# Reshaping a nanobody against an Imm33 domain protein

A glutamate on a surface loop was the landmark of this site: the starting nanobody gathered around it, with backbone hydrogen bonds from both CDR2 and CDR3. It belongs to the target, an Imm33 domain-containing immunity protein from Ornithinimicrobium. All structures and binding effects described here were computed, not measured.

Target: MELDAARVARIYGSPLHLPDPSEMLGLAQDAREEAWPLNGLRHRPEGGACGWFVWAGEELSADPDFFRPVHVGHLATRCPSVLPYLGLAPGWRFLIAPGYEDVWCDPSLLSPVVRRW

Starting nanobody: QVQLQESGGGLVQAGESLRLSCAASGGNLRYFNSGWFRQAPGKEREFVASITGVKGKTYAMDFVKGRFTISRDNSKNTLYLQMNSLKPEDTAVYYCAAERLGREDPSTFLADYWGQGTQVTVSS

Predicted complex (target, then binder):
Amino acid sequence: MELDAARVARIYGSPLHLPDPSEMLGLAQDAREEAWPLNGLRHRPEGGACGWFVWAGEELSADPDFFRPVHVGHLATRCPSVLPYLGLAPGWRFLIAPGYEDVWCDPSLLSPVVRRW
Amino acid sequence: QVQLQESGGGLVQAGESLRLSCAASGGNLRYFNSGWFRQAPGKEREFVASITGVKGKTYAMDFVKGRFTISRDNSKNTLYLQMNSLKPEDTAVYYCAAERLGREDPSTFLADYWGQGTQVTVSS
């Protein structure tokens, strides 16, 4: 899956920023492989967090319990389809579903850090 | 890159109906919030109606409620605005717009993509 992450970063023109499997990311409680679409955004890494936040569906919640910390290494069993996108650099986003892929850069994500968990 | 092309505008008399279409390419409207704005001469562009991506919930401003209906045909990747009981004050250029999902503040529609607009003129 790391080979697929390098391919995604190259195709979309992102620097490759692979998170360490021991780093944390924010995972929404309902996010799982079948919960399409799966949406992700990456803030700057900070304090053992790789910067990723991943959720299911179309709405992002401001509820402080919406995301829970998960080790990057555990994502392979929860949401394997997300793994190829985790090498995208801070400031990048993805939205994926069967037969659909949208990957883009959102520079506003690089403004002062906002913790989600 | 999503591209949006409006059609269906024209000249009609007050009380008549018109249906606007917005064909999307380069993206799937199911994975965007999409909607209609309008701009009358000398006025700011104003929000008219929108439909959410996956769930398809609709919103419309009070000044068009009961008269305009927004809908989407996913098989054609096309957004529609059915405009009934048209009034001269509905005269404007109508714009199709799309916004990516997952914004933290959903109370406003912040379009990432715009169409070129289609003129609607309602004569008295």

Numbering runs sequentially along each chain, without an antibody scheme. The glutamate is target E58, and nearby strands carry target L95, A97, Y100, D102 and W104. Every swap was made in the nanobody, and each mutant was compared with the template, the best design up to that point.

## Y31->Q and G102->N

Y31 in CDR1 lay against target P37, L95, A97 and Y100, while G102 in CDR3 made a main-chain hydrogen bond with target E58. With both replaced, predicted affinity decreased sharply. No reliable pose emerged. A polar glutamine probably covers that hydrophobic patch poorly, though this pair alone could not separate the swaps.

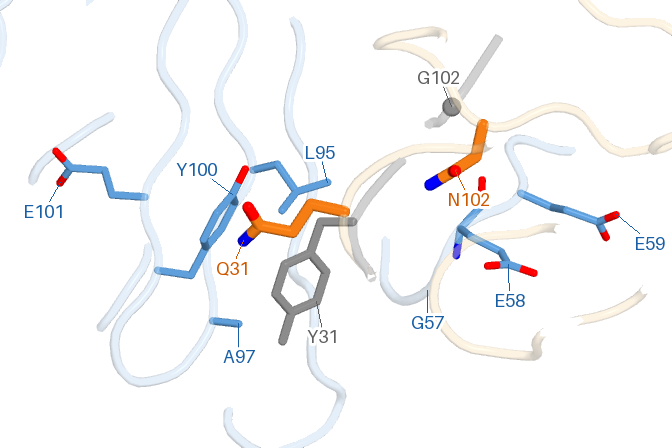
Y31->Q and G102->N overlaid on the template pose near target E58, L95 and Y100, with old side chains gray, new ones orange and target residues blue. Dashes in these pictures mark polar contacts in a single prediction; the text counts only contacts that most of the models share.

## Y31->L and G53->D

Here the tyrosine became leucine, and aspartate replaced CDR2's G53, whose backbone bonded to target E58. The result was a large decrease in predicted affinity, with no dependable placement. Leucine lacks the ring's broad face, and aspartate may be repelled by E58.

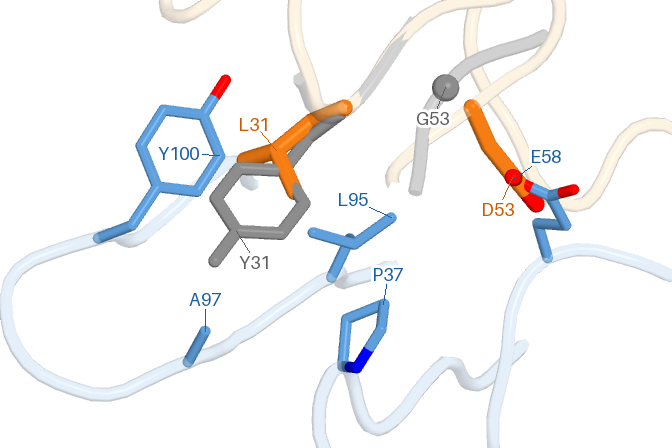
Y31->L and G53->D overlaid on the template pose, with target P37, E58, L95 and Y100.

## Y31->V and G102->E

Valine took the tyrosine's place on the hydrophobic patch, and glutamate replaced the glycine bonded to target E58. Predicted affinity decreased steeply, and the binding mode became uncertain. Valine is probably too short, while target E58 and E59 would make unfriendly neighbours for another acid.

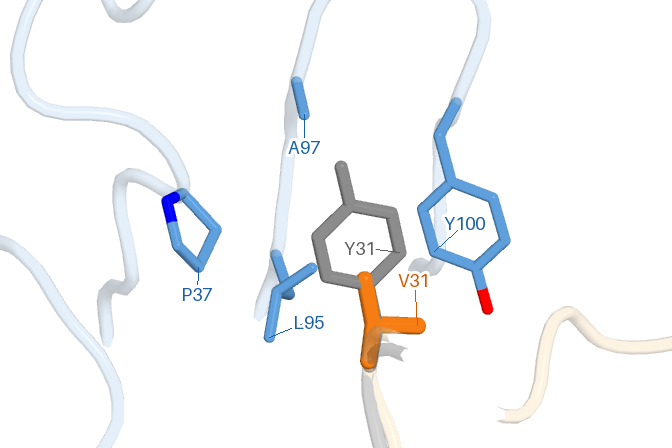
Y31->V overlaid on the template pose, with target P37, L95, A97 and Y100.

## T52->V and L101->I

T52 in CDR2 only grazed target E58. L101 in CDR3 rested on target E58 and L95, its backbone bonding to target R93. This mutant showed a clear decrease in predicted affinity. I101 kept the packing but lost the R93 bond, and V52 made no lasting contact. Branching close to the backbone may have strained CDR3, or the threonine hydroxyl may have been missed.

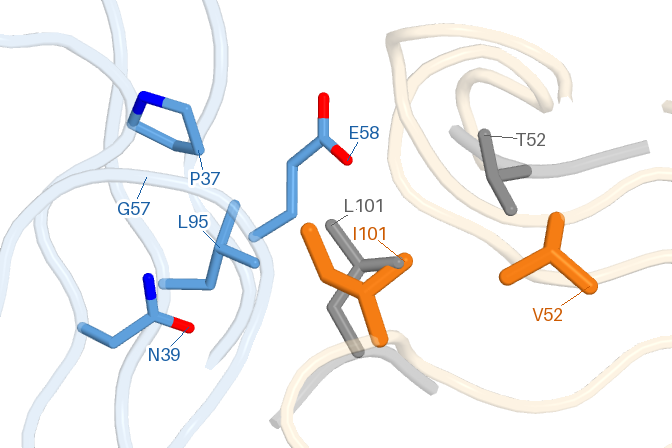
L101->I and T52->V, with target P37, E58 and L95.

## T52->D and L101->S

The same residues flanking target E58 became aspartate and serine. Predicted affinity decreased greatly, and no convincing complex formed. Serine offers little to pack against target L95, and aspartate again brought negative charge toward E58. Either could have been responsible.

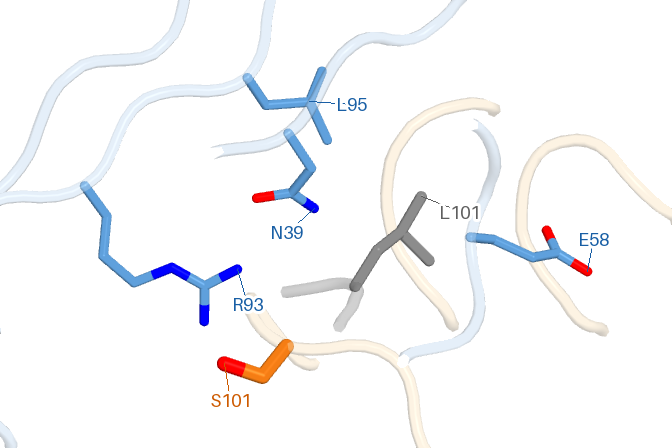
L101->S overlaid on the template pose, with target E58, R93 and L95.

## G53->S and R100->K

G53 bonded to target E58 through its backbone; R100 in CDR3 formed a salt bridge with target D102 and leaned on target W104. Although both swaps were chemically modest, predicted affinity decreased heavily and the pose was unresolved. Lysine keeps the charge but lacks the flat guanidinium suited to an aromatic neighbour, and serine may crowd the CDR2 turn.

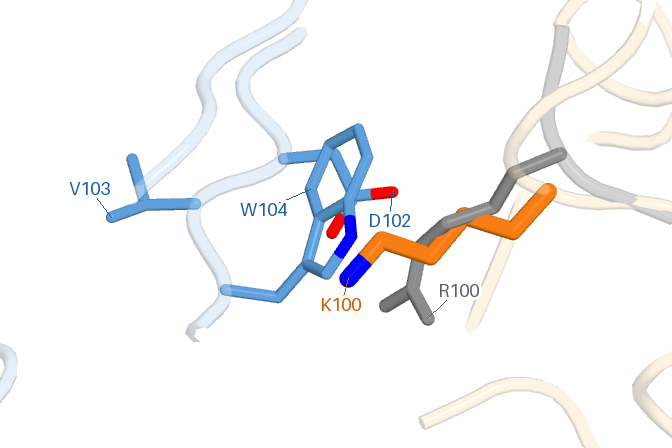
R100->K overlaid on the template pose, with target D102 and W104.

## G102->N and E104->L

G102 offered target E58 only its backbone. E104, further along CDR3, touched target L60 and paired with target R116. Predicted affinity increased, and this mutant became the template.

N102 kept the main-chain bond with E58 and added hydrogen bonds to target N39, W55 and the backbone of G57, E59 and L60. Its own backbone took over the target R93 bond from L101. L104 gave up the salt bridge but packed against target L109 and bonded to R116 through its backbone. A small amide seems well matched to this polar pocket, although the swaps share the credit. In hindsight, Y31->Q was the likelier culprit in the first mutant.

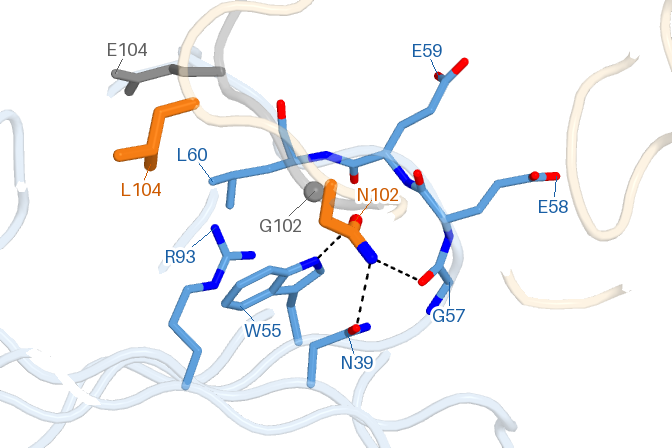
G102->N and E104->L, with target N39, W55, E58, L60 and R93.

## F32->Y and G53->S

F32 in CDR1 brushed target Y100 and D102, and G53 still bonded to target E58. A large decrease in predicted affinity followed, leaving no trustworthy pose. Serine at 53 had now featured in two losses, suggesting that the turn needs glycine, though the added hydroxyl at 32 could also have interfered.

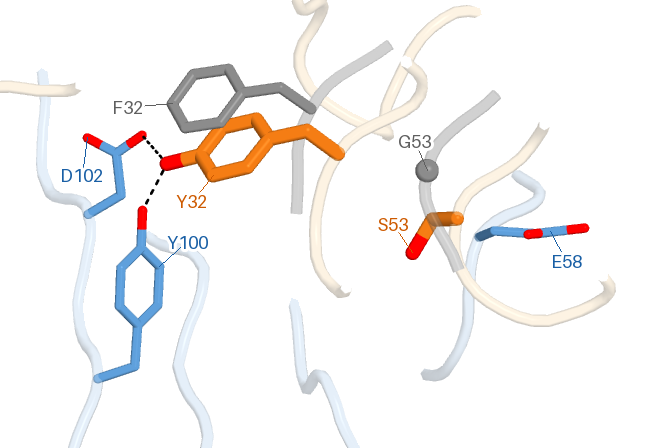
F32->Y and G53->S, with target E58, Y100 and D102.

## L101->M and T108->G

L101 packed against target E58 and L95, whereas T108 in CDR3 had no persistent target contact. Together the swaps increased predicted affinity, and both were carried forward.

M101 touched E58 but no longer L95, and G108 stayed off the target. Nanobody T52 gained a hydrogen bond to E58 and V54 settled against it, while N102 lost its main-chain bond there. The loops may have reseated around the glutamate, helped by either flexible newcomer.

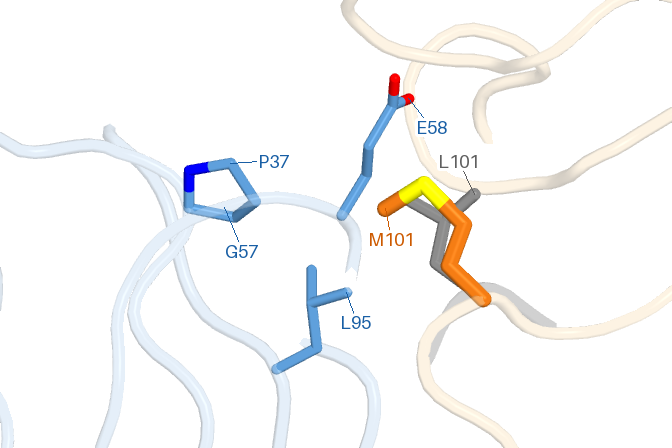
L101->M, with target P37, E58 and L95.

## M101->L and L110->V

M101, resting on target E58, reverted to leucine, and L110, a CDR3 residue without lasting target contact, became valine. Predicted affinity was essentially unchanged, so the template stayed. L101 recovered target L95, but nanobody T52 lost its E58 bond and V54 its packing on target P37 and E58. These changes may have cancelled out, and methionine itself seemed dispensable.

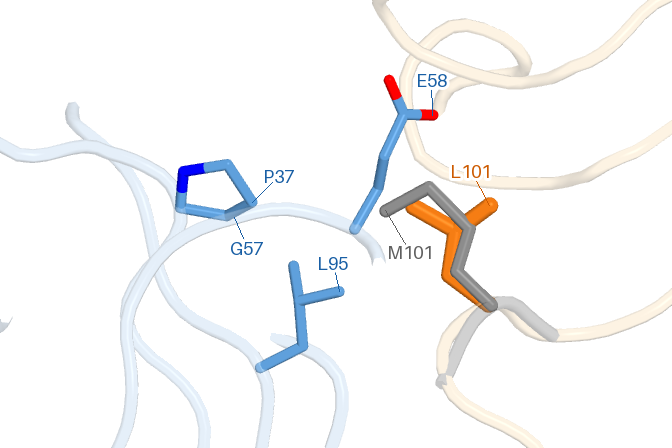
M101->L, with target P37, E58 and L95.

## N102->H and R103->F

N102 held the hydrogen-bond network around target N39 and W55, while neighbouring R103 merely skimmed target L60 and R93. With rings at both positions, predicted affinity decreased drastically. The nanobody could not be placed reliably. Histidine probably cannot reproduce the amide's geometry, and phenylalanine removed a positive charge near an acidic loop.

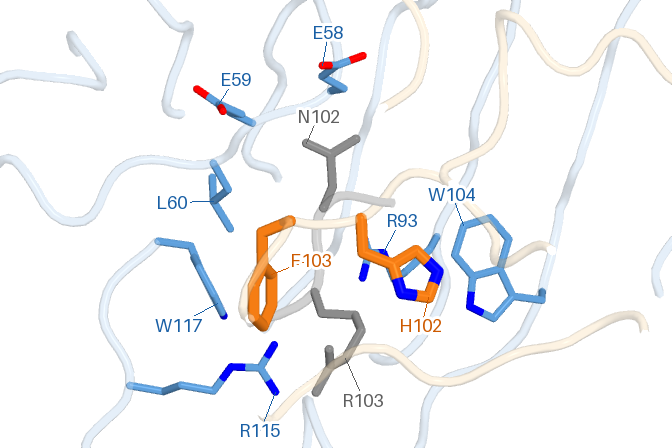
N102->H and R103->F, with target E58, E59, L60 and R93.

## N28->Y and Y31->S

Both original CDR1 residues packed against target Y100, with Y31 also covering target P37, L95 and A97. Predicted affinity decreased by a wide margin, and no pose was credible. Serine would leave the patch largely bare, and a tyrosine at 28 apparently could not stand in for the lost ring.

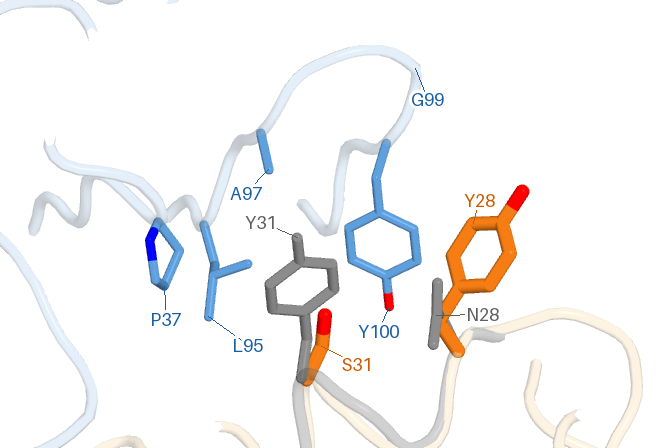
Y31->S and N28->Y overlaid on the template pose, with target P37, L95, A97 and Y100.

## K55->N and N102->V

K55 in CDR2 lay along target E58 and bonded to it through its backbone, while N102 filled the polar pocket. The decrease in predicted affinity was large, and the docking was uncertain. Valine has no side-chain donor or acceptor for target N39 and W55, and losing lysine's charge beside E58 may have added to the cost.

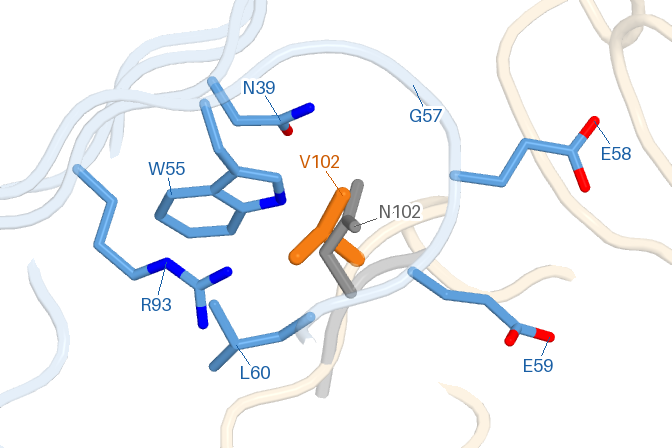
N102->V, with target N39, W55, E58 and L60.

## Y31->M and G53->S

Methionine replaced the tyrosine on the target's hydrophobic patch, and serine replaced the glycine at target E58. Predicted affinity decreased severely, without a settled pose. Every mutant altering either position had fared badly, which suggests that both mattered, though neither was changed alone.

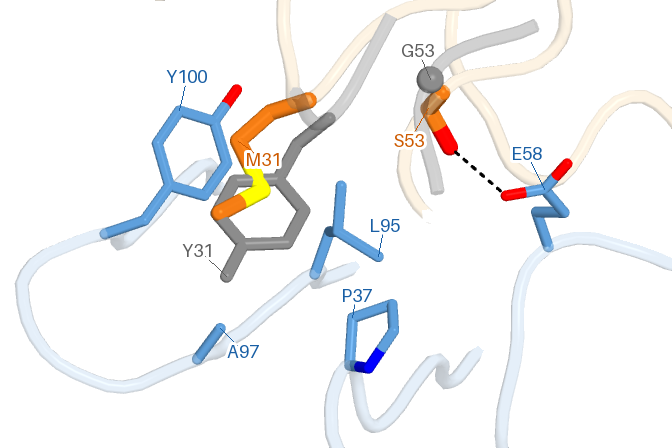
Y31->M and G53->S, with target P37, E58, L95 and Y100.

## G27->R and S34->M

In CDR1, G27 made only glancing contact with target Y100, and S34 had no regular target partner. This pair brought an increase in predicted affinity and became the new template.

R27 formed a salt bridge with target D102, already the partner of nanobody R100, while M34 remained out of contact. Nanobody N28 gained a backbone bond to target Y100, R30 packed against that ring, and K57 paired with target E59. The arginine plausibly anchored CDR1, though an indirect contribution from methionine was possible.

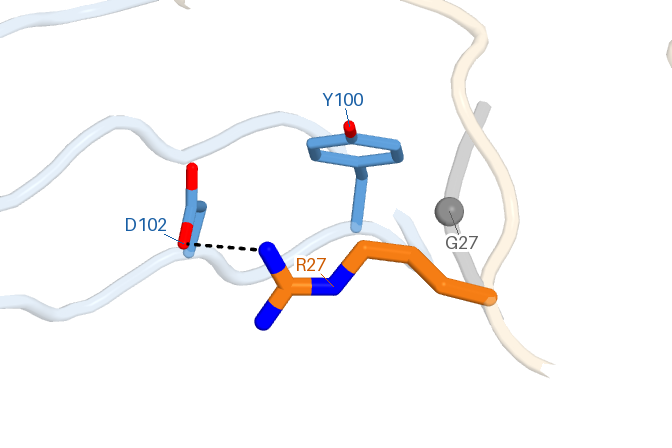
G27->R, with target Y100 and D102.

## L29->Y and L104->W

L29 in CDR1 just reached target Y100. L104 by now nestled among target L109, V114 and W117, with its backbone bonded to target R116. Enlarging both decreased predicted affinity substantially.

The pose shifted. Y29 still hardly touched Y100, and W104 left the hydrophobic cluster to graze target L60 and R93. Nanobody N102 exchanged its bonds to target W55 and G57 for new ones to R93 and the F94 backbone. Tryptophan was probably too bulky for the leucine's niche.

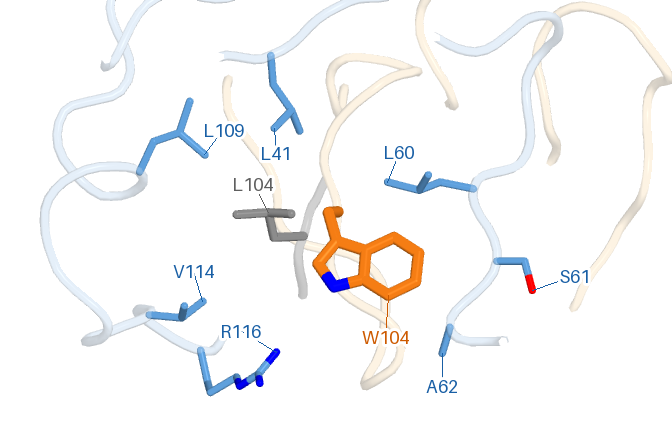
L104->W, with target L41, L60, L109, V114 and R116.

## R27->G and M101->L

These reversions removed the arginine paired with target D102 and the methionine against target E58. Predicted affinity decreased strongly. The salt bridge vanished, along with the N28 backbone bond and R30 packing at target Y100. L101 regained target L95, while nanobody T52 lost its E58 bond. Since M101->L had earlier appeared in a neutral mutant, losing R27 most likely caused the drop, which M34 did not prevent.

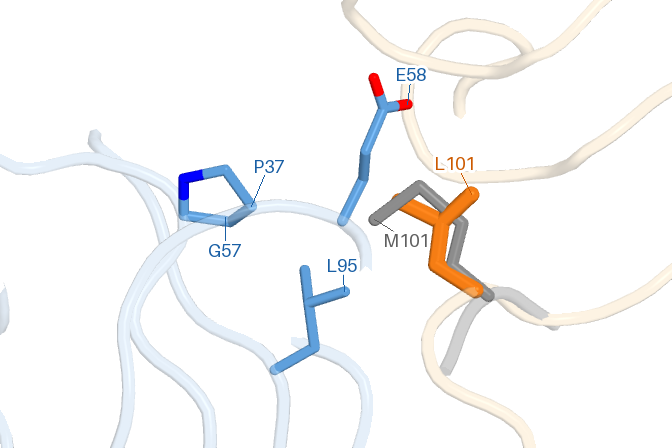
M101->L, with target P37, E58 and L95.

## What the target asks of a binder

The best design carried G27->R, S34->M, L101->M, G102->N, E104->L and T108->G. Its interface was confidently modelled, and its predicted affinity had increased greatly over the start.

Final nanobody: QVQLQESGGGLVQAGESLRLSCAASGRNLRYFNMGWFRQAPGKEREFVASITGVKGKTYAMDFVKGRFTISRDNSKNTLYLQMNSLKPEDTAVYYCAAERMNRLDPSGFLADYWGQGTQVTVSS

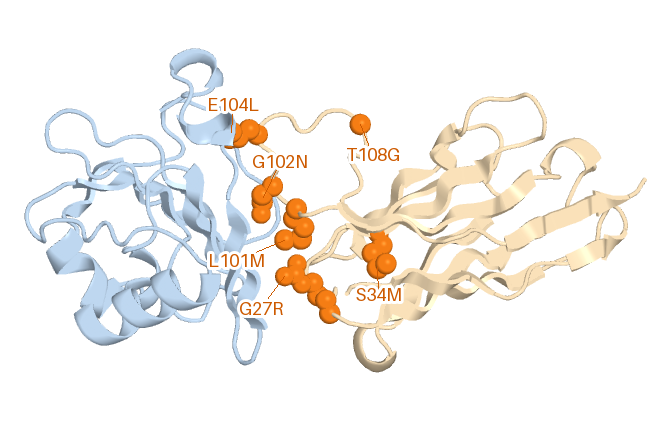
The final complex, target pale blue and nanobody pale orange, with side chains that differ from the start as orange spheres.

The predictions favored arginines at nanobody positions 27 and 100 for target D102, and tyrosine at 31 across target P37, L95, A97 and Y100. Around target E58, they favored keeping T52, G53, V54 and K55, with methionine or leucine at 101. Position 102 did best with asparagine, bonding to target N39, W55 and the adjacent loop backbone, and 104 with leucine against target L109, V114 and W117.

They disfavored acids near target E58, nonaromatic residues at 31, any side chain at 53, histidine or valine at 102, and tryptophan at 104. Because the swaps always came in pairs, each of these preferences remains an inference.